# Mutating a minibinder against HypC

The target is the bacterial hydrogenase maturation factor HypC.

Target sequence: MCLAIPGRVLSTVGDDPLTRVARVDFGGIVKEINLAFTPEAEIGDYVLVHVGFAITVIDEAEAARVFEHLERIGEIEAELESGPAS

Starting binder sequence: SDDEELEAILRLLKNGKYAKKTKKNAKKVLDLVEAIEDAADDDGDLSDEEKAMLKRMKKIAKKMIKVLDD

Structure prediction before any mutation:
């Protein structure tokens, strides 16, 4: 199980409340995400996603905090680099 | 599991500024899904894929409402 990764809305397609979707960017990987639970989502917004559905819209500052949290977990689990010489 | 992942997301939201709108939206989805299911019962015109999507939406909506009401 992974923590939710915020994605940035690139575009939206459709106007039906249950089938409207967005193309969402997850750090370079783009996926189609259903917007039924987030009708207010607009291009440039960030969304938290569960099983192909955007669950909520969050602002850029909150998305940045979530990314930082995920980065710390991933970097801690990965090896510690030996120094900053580069 | 799906249930644990969704609950974790909802707990990030529960005491924040997004919880009220998220719950309101979940209630709207639940109402719409139930209306579609009721209408389709008479004609049976939903595909297996549509039925599965509606079932998933309903499950998610109910969980969102439950956790955010807590």
């Amino acid at each position: 199980m992974c923590l939710a990764i915020p994605g940035r809305v690139l575009s939206t397609v459709g106007d039906d409340p249950l089938t409207r979707v967005a193309r969402v960017d997850f750090g370079g990987i783009v996926k189609e995400i259903n917007l039924a639970f987030t009708p207010e989502a607009e291009i440039g917004d960030y969304v938290l996603v569960h099983v192909g559905f955007a669950i909520t819209v969050i602002d850029e500052a909150e998305a940045a905090r979530v990314f930082e949290h995920l980065e710390r977990i991933g970097e801690i689990e990965a090896e510690l680099e030996s120094g900053p010489a580069s | 599991s799906d249930d644990e992942e969704l609950e974790a997301i909802l707990r990030l939201l529960k005491n924040g500024k997004y919880a009220k709108k998220t719950k309101k939206n979940a209630k709207k989805v639940l109402d719409l899904v139930e209306a579609i299911e009721d209408a389709a019962d008479d004609d049976g015109d939903l595909s297996d894929e549509e039925k599965a999507m509606l079932k998933r939406m309903k499950k998610i909506a109910k969980k969102m409402i439950k956790v955010l009401d807590d």

Every structure and every effect on binding described here is computed, and none is measured.

1. We begin with L13M+A26R+L32F+A61M. In the starting binder, Leu13 rests on the target's Leu48 and Thr56, and Leu32 on its Pro17 and Leu18; Ala61 meets target Phe37, which Ala26 only grazes. Predicted affinity is much lower, so the starting design remains the parent, the design we mutate next. Arg26 gains a salt bridge to target Glu40, but binder Tyr18 loses its hydrogen bonds to target Asp59. The longer side chains may disturb the fit, though we cannot single one out.

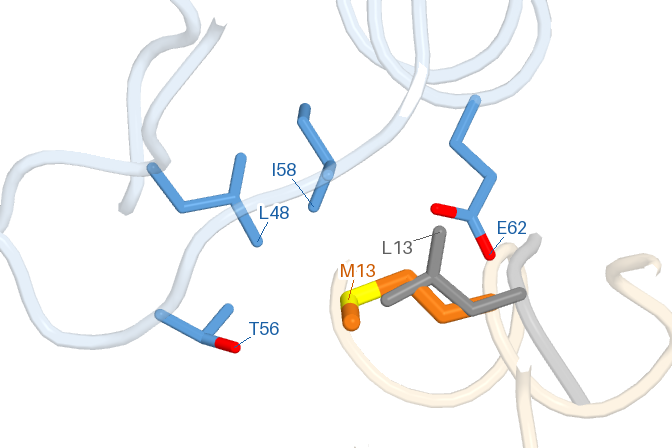
L13M beside target Leu48, Thr56, Ile58 and Glu62, with the old side chain in gray, the new one in orange and target residues in blue. Only one of the repeated predictions is pictured each time, with dashes for its possible hydrogen bonds; only those that persist from model to model count as bonds in the text.

2. Next is L6S+I9K+M53S. Binder Leu6 touches target His50 and Ile55, Ile9 touches target Ala4 and His50, and Met53 lies on target Phe53. The modelled interaction gets far weaker. Neither serine keeps a steady contact, and Lys9 turns toward target Cys2 and Leu3. Losing nonpolar cover over this part of the target is the likely cost.

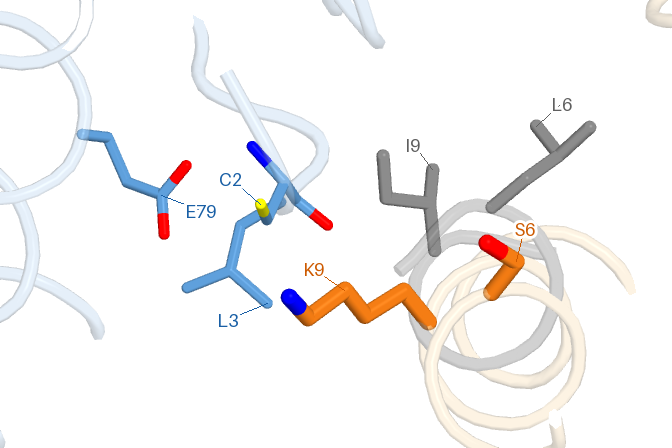
I9K and L6S, shown with target Cys2, Leu3 and Glu79.

3. Now consider I9Y+A26W+I36M+M64S. Besides Ile9 and Ala26, this changes binder Ile36, which sits on target Leu18, and Met64, which sits on target Phe37 and Ile55. The variant is predicted to bind much worse. It has no reliable placement on the target, so contacts cannot tell us why. Crowding by the new rings and loss of methionine packing are both possible.

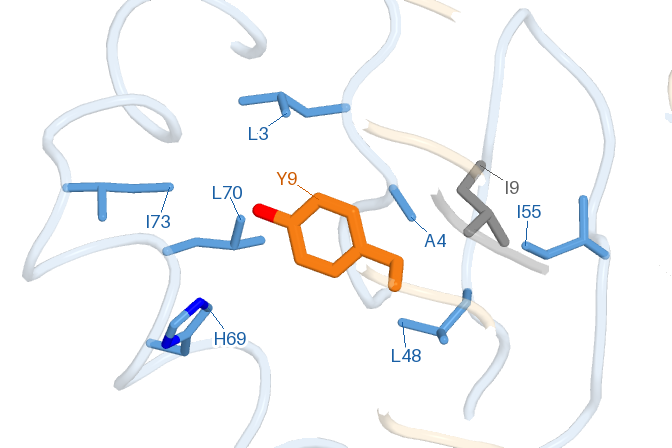
I9Y among target residues including Leu3, Ala4, Leu48 and Ile55.

4. In E4Y+I9N+V29M+L32F, the original Glu4 has no regular partner, while Val29 lies against target Ala36 and Phe37. Ile9 covers target Ala4 and His50, and Leu32 target Pro17 and Leu18. Here predicted affinity is far lower. Asn9 hydrogen-bonds to the backbone of target Ala4 but leaves His50, and Met29 and Phe32 both press on target Leu18, which binder Val33 stops touching. A polar bond may be poor compensation for isoleucine's packing.

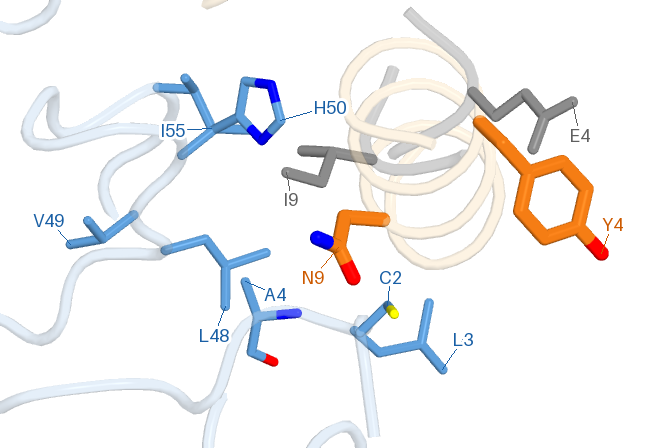
I9N and E4Y, with target residues including Leu3, Ala4 and His50.

5. The mutations D2E+I36V+D42E+R56Q come next. Binder Asp2 brushes target His50 and Val51, Ile36 contacts target Leu18, Arg56 skims target Phe53, and Asp42 has no lasting contact. Predicted affinity is about the same, and the parent stays. Glu2 now reaches target Met1 and Val51, and Gln56 settles on target Phe53, while Val36 draws back from Leu18. These positions may contribute little, or small gains and losses may cancel.

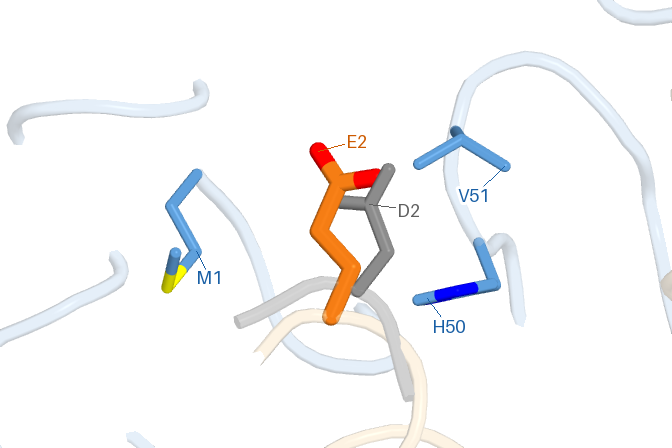
D2E beside target Met1, His50 and Val51.

6. With E4D+V33A+I60L we alter the binder's unengaged Glu4, its Val33 on target Leu18, and its Ile60 on target Phe37 and Phe53. The modelled interaction is essentially unchanged, and we keep the parent. Ala33 falls short of the target, while Leu60 holds both rings and adds target Ile55. Leucine seems a fair substitute here, and the Val33 contact may be dispensable.

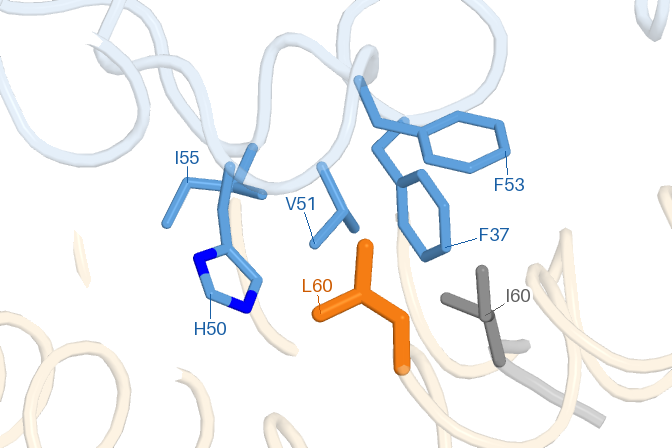
I60L with target Phe37, His50, Val51, Phe53 and Ile55.

7. K21R+K28R+I60R introduces three arginines. Binder Lys21 leans on target Glu40, Lys28 has no stable partner, and Ile60 touches target Phe37 and Phe53. This variant is predicted to bind better and becomes the parent. Arg21 forms a salt bridge with target Glu40 and a hydrogen bond to the backbone of target Val57. Arg60 keeps both rings and hydrogen-bonds to the backbone and side chain of target His50, while Arg28 only grazes the target. Arginine's long stem can pack while its tip bonds, which plausibly helps, but the credit cannot be divided.

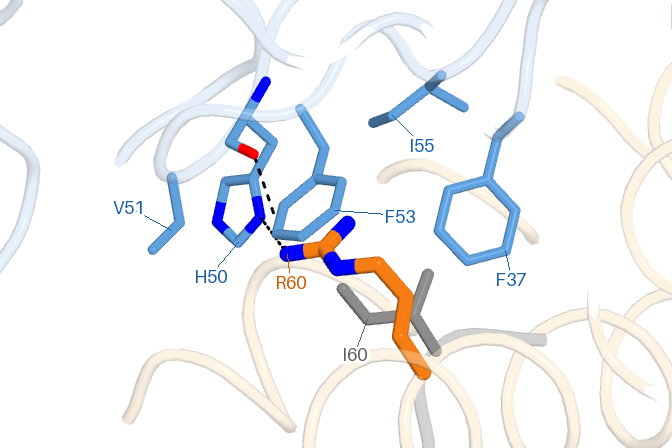
I60R with target Phe37, His50, Val51, Phe53 and Ile55.

8. On this parent we try I9F+R28Y+I36L+M64E. Binder Ile9 now nestles among target Leu3, Ala4, His50 and Ile55. Arg28 brushes target Pro17 and Pro39, Ile36 meets target Leu18, and Met64 meets target Phe37. The modelled interaction gets much weaker, and no trustworthy arrangement of the complex emerges. We can only suspect that a ring fits poorly at position 9, or that a carboxylate is unwelcome beside target Phe37.

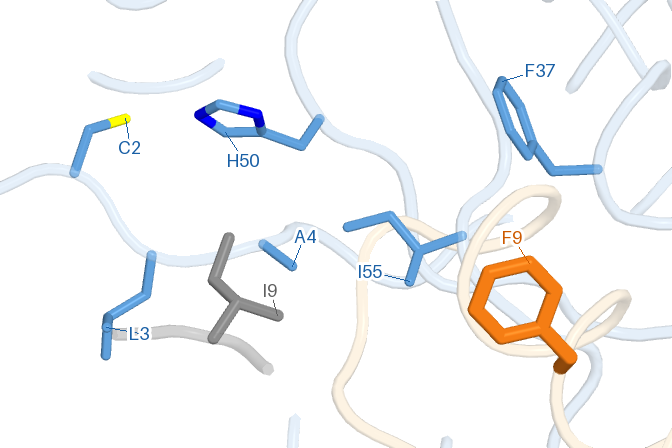
I9F laid onto the parent's pose, with target residues including Leu3, Ala4, His50 and Ile55.

9. Take E4D+A8S+L10F+R21A. Binder Glu4 and Ala8 make no steady contact, Leu10 just reaches target Ile55, and Arg21 bonds to target Glu40 and Val57. Predicted affinity is lower. Phe10 gains packing on target Ile55 and Thr56, but Ala21 loses touch with the target. Removing the positive charge beside Glu40 is the likeliest explanation.

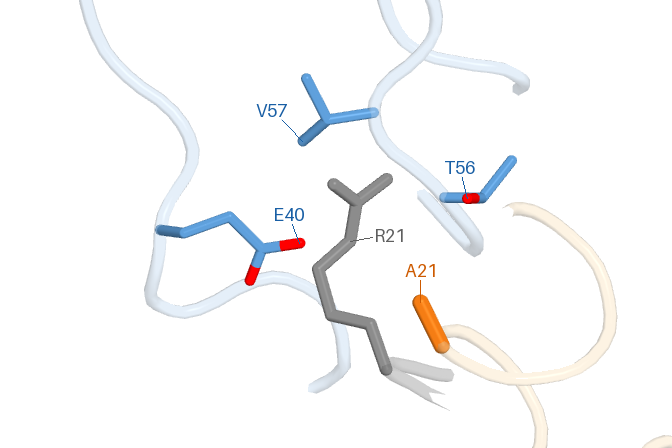
R21A near target Glu40, Thr56 and Val57.

10. The next variant is D2T+R21K+T22I+I36L. In the parent, Asp2 touches target Val51, Arg21 bonds to target Glu40 and Val57, Thr22 hydrogen-bonds to target Thr56, and Ile36 lies on target Leu18. Predicted affinity is higher, and all four mutations carry forward. Thr2 stays on Val51, Lys21 rests on Glu40 without the salt bridge, and Leu36 scarcely reaches Leu18. Ile22 trades the hydrogen bond for packing against Thr56. That nonpolar fit may supply the gain, although no variant isolates it.

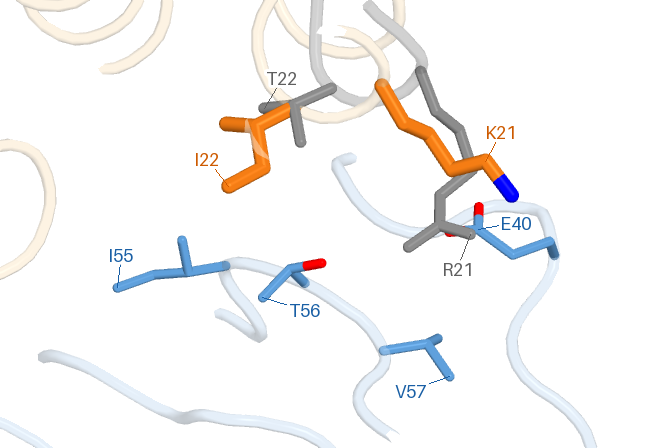
R21K and T22I with target Glu40, Ile55, Thr56 and Val57.

11. We move to A8S+L13A+Y18Q+L54F. Binder Tyr18 lies on target Ile58 and Glu62 and hydrogen-bonds to the backbone of target Asp59. The others touch lightly: Ala8 at target Leu3, Leu13 at target Leu48, Ile55 and Thr56, and Leu54 at target Leu18. The variant is predicted to bind far worse. The binder shifts position, and Ser8 and Ala13 lose contact, though Gln18 bonds to target Glu62 and Phe54 meets target Leu18. The tyrosine and leucine may together help seat the binder.

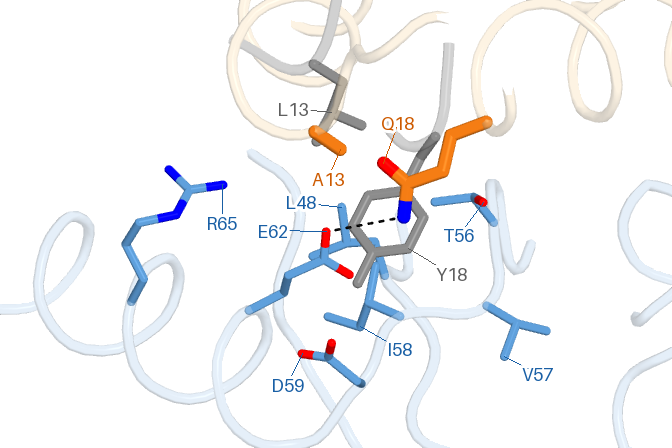
Y18Q and L13A, with target residues including Leu48, Ile58, Asp59 and Glu62.

12. What about E5A+Y18E+K21R+L54E? Binder Glu5 touches target Leu3 and hydrogen-bonds to target His50. Tyr18 spans target Ile58, Asp59 and Glu62, Lys21 meets target Glu40, and Leu54 grazes target Leu18. The modelled interaction gets weaker. Ala5 hardly reaches His50, Arg21 stays on Glu40, and Glu54 has no partner. Glu18 touches target Thr56 but sits close to target Glu62, so charge repulsion probably adds to the cost of the lost bonds.

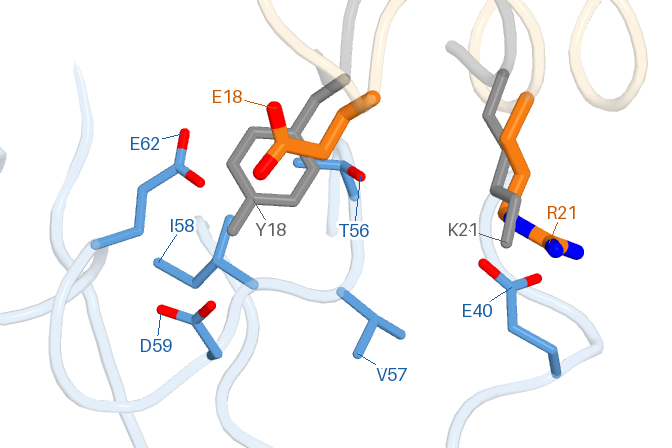
Y18E and K21R, with target residues including Glu40, Thr56, Asp59 and Glu62.

13. In I9T+K21R+I22V+E50G, the parent's Ile9 contacts target Leu3, Ala4, His50 and Ile55. Lys21 touches target Glu40, Ile22 touches target Thr56, and binder Glu50 is unengaged. Predicted affinity comes out lower. Arg21 and Val22 keep those partners, but Thr9 retains only target Ala4. Reduced packing there is a reasonable explanation, and glycine may also loosen the binder's third helix.

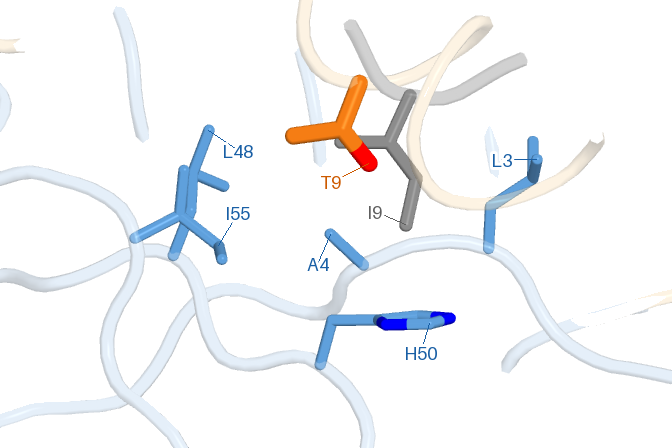
I9T among target Leu3, Ala4, Leu48, His50 and Ile55.

14. Now we have N25L+R56M+A61L. Binder Asn25 lies on target Phe37 and Pro39, and hydrogen-bonds to the target's Phe37 backbone and to its Glu40. Arg56 skims target Phe53, and Ala61 touches target Phe37. This design is predicted to bind much worse, and its position on the target is uncertain. Leucine cannot make asparagine's side-chain bonds and may crowd position 61, but we have no contacts to check either idea.

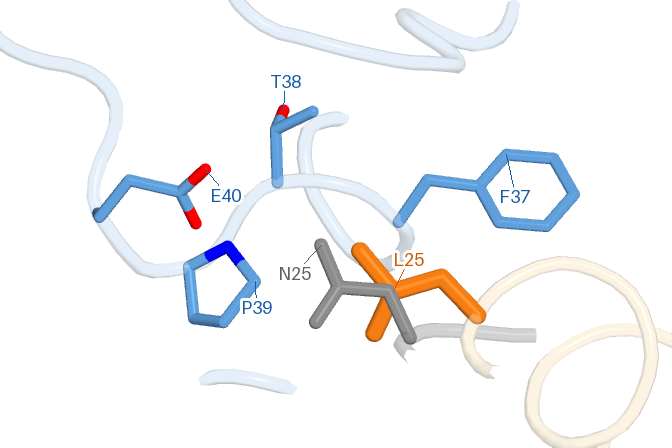
N25L beside target Phe37, Thr38, Pro39 and Glu40.

15. L13F+K21R+I22T+A61V changes binder Leu13, lightly touching target Leu48, Ile55 and Thr56, along with Lys21 on target Glu40, Ile22 on target Thr56 and Ala61 on target Phe37. The result is a far weaker modelled interaction. Arg21 and Thr22 recover the bonds they made in an earlier parent. Phe13 meets target Leu48 and Val61 stays on Phe37, but binder Ala26 loses that ring and Arg60 loses its bond to the target His50 side chain. Added bulk may unsettle neighboring contacts, compounding the loss of Ile22.

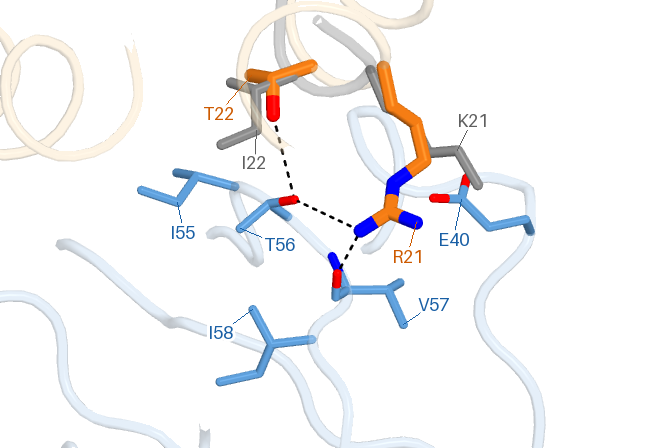
K21R and I22T, with target residues including Glu40, Thr56 and Val57.

16. Consider L13P+I22L+R56Y. The parent's Leu13 grazes the target's strands, its Ile22 rests on target Thr56, and its Arg56 just touches target Phe53. Predicted affinity is much lower. Tyr56 settles on Phe53 and Leu22 moves to target Ile55, while Pro13 makes no steady contact and binder Lys17 loses its salt bridge to target Asp59. Proline likely distorts the first helix and the loop after it.

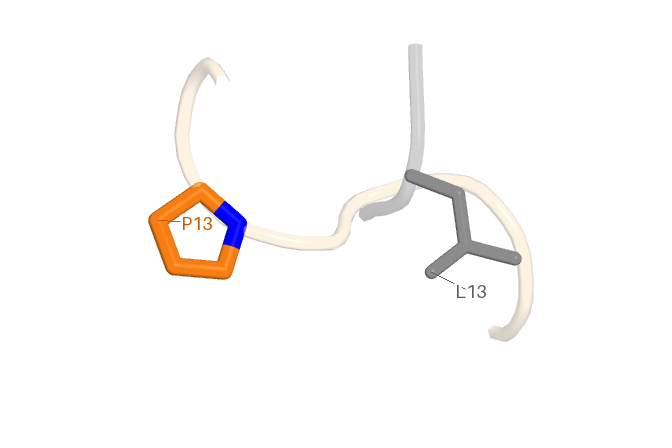
L13P, with no target residue near enough to be drawn.

17. In L13F+K17V+Y18F+I22Q, the lightly touching Leu13 changes together with binder Lys17 and Tyr18, which both bond to target Asp59, and Ile22, which lies on target Thr56. The variant is predicted to bind far worse. Phe13 reaches target Leu48 and Ile58, and Gln22 hydrogen-bonds to target Thr56 and the Ile55 backbone. However, Val17 has no partner and Phe18 keeps only target Glu62. Releasing Asp59 plausibly outweighs the new contacts.

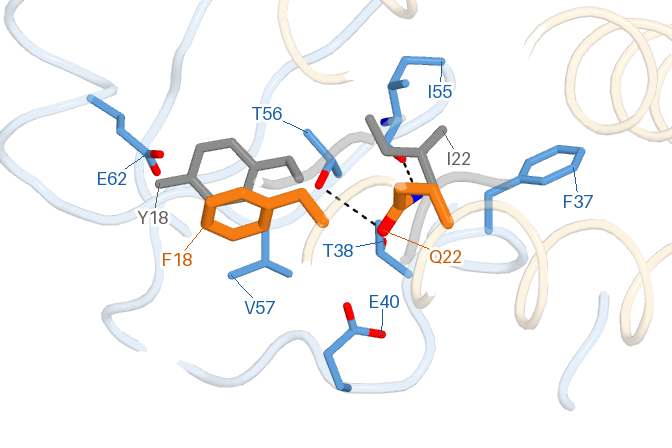
Y18F and I22Q, with target residues including Ile55, Thr56 and Glu62.

The best design by prediction is variant 10, which differs from the start by D2T+T22I+K28R+I36L+I60R. It is predicted to bind better than the starting binder, and its interface is modelled with confidence.

Final binder sequence: STDEELEAILRLLKNGKYAKKIKKNAKRVLDLVEALEDAADDDGDLSDEEKAMLKRMKKRAKKMIKVLDD

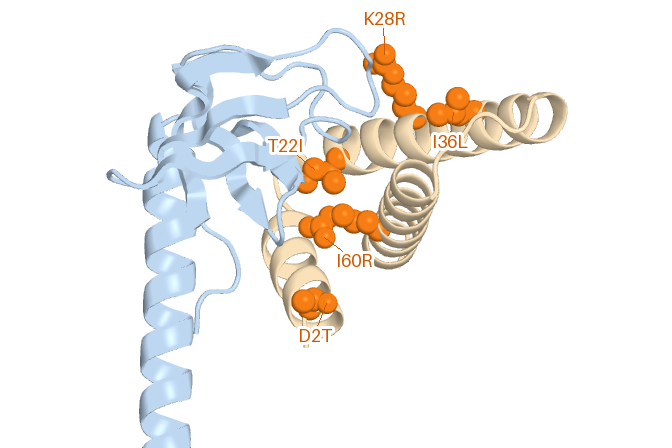
The whole final complex, with the target in pale blue, the binder in pale orange and side chains that differ from the start as orange spheres.

So what does HypC want from a binder? Every variant combines mutations, so the lessons for single positions are inferences. The predictions favor compact nonpolar packing: binder Ile9 among target Leu3, Ala4, His50 and Ile55, binder Ile22 on target Thr56, and binder Ala26, Val29, Ala61 and Met64 around target Phe37. They also favor keeping binder Leu13, although its light contacts do not explain why.

Around that packing, the predictions favor well-placed polar groups. These are binder Lys17 and Tyr18 at target Asp59, a lysine or arginine at binder position 21 beside target Glu40, and binder Asn25 bonding to target Phe37 and Glu40. Binder Arg60 does both jobs, lying across target Phe37 and Phe53 and joining binder Glu5 at target His50. Binder positions 2, 4, 33 and 36 appear to tolerate modest changes.

The predictions argue against polar or aromatic residues at binder position 9, proline at 13, extra bulk at 26 or 61, a polar side chain at 64, and a negative charge at 18, next to target Glu62.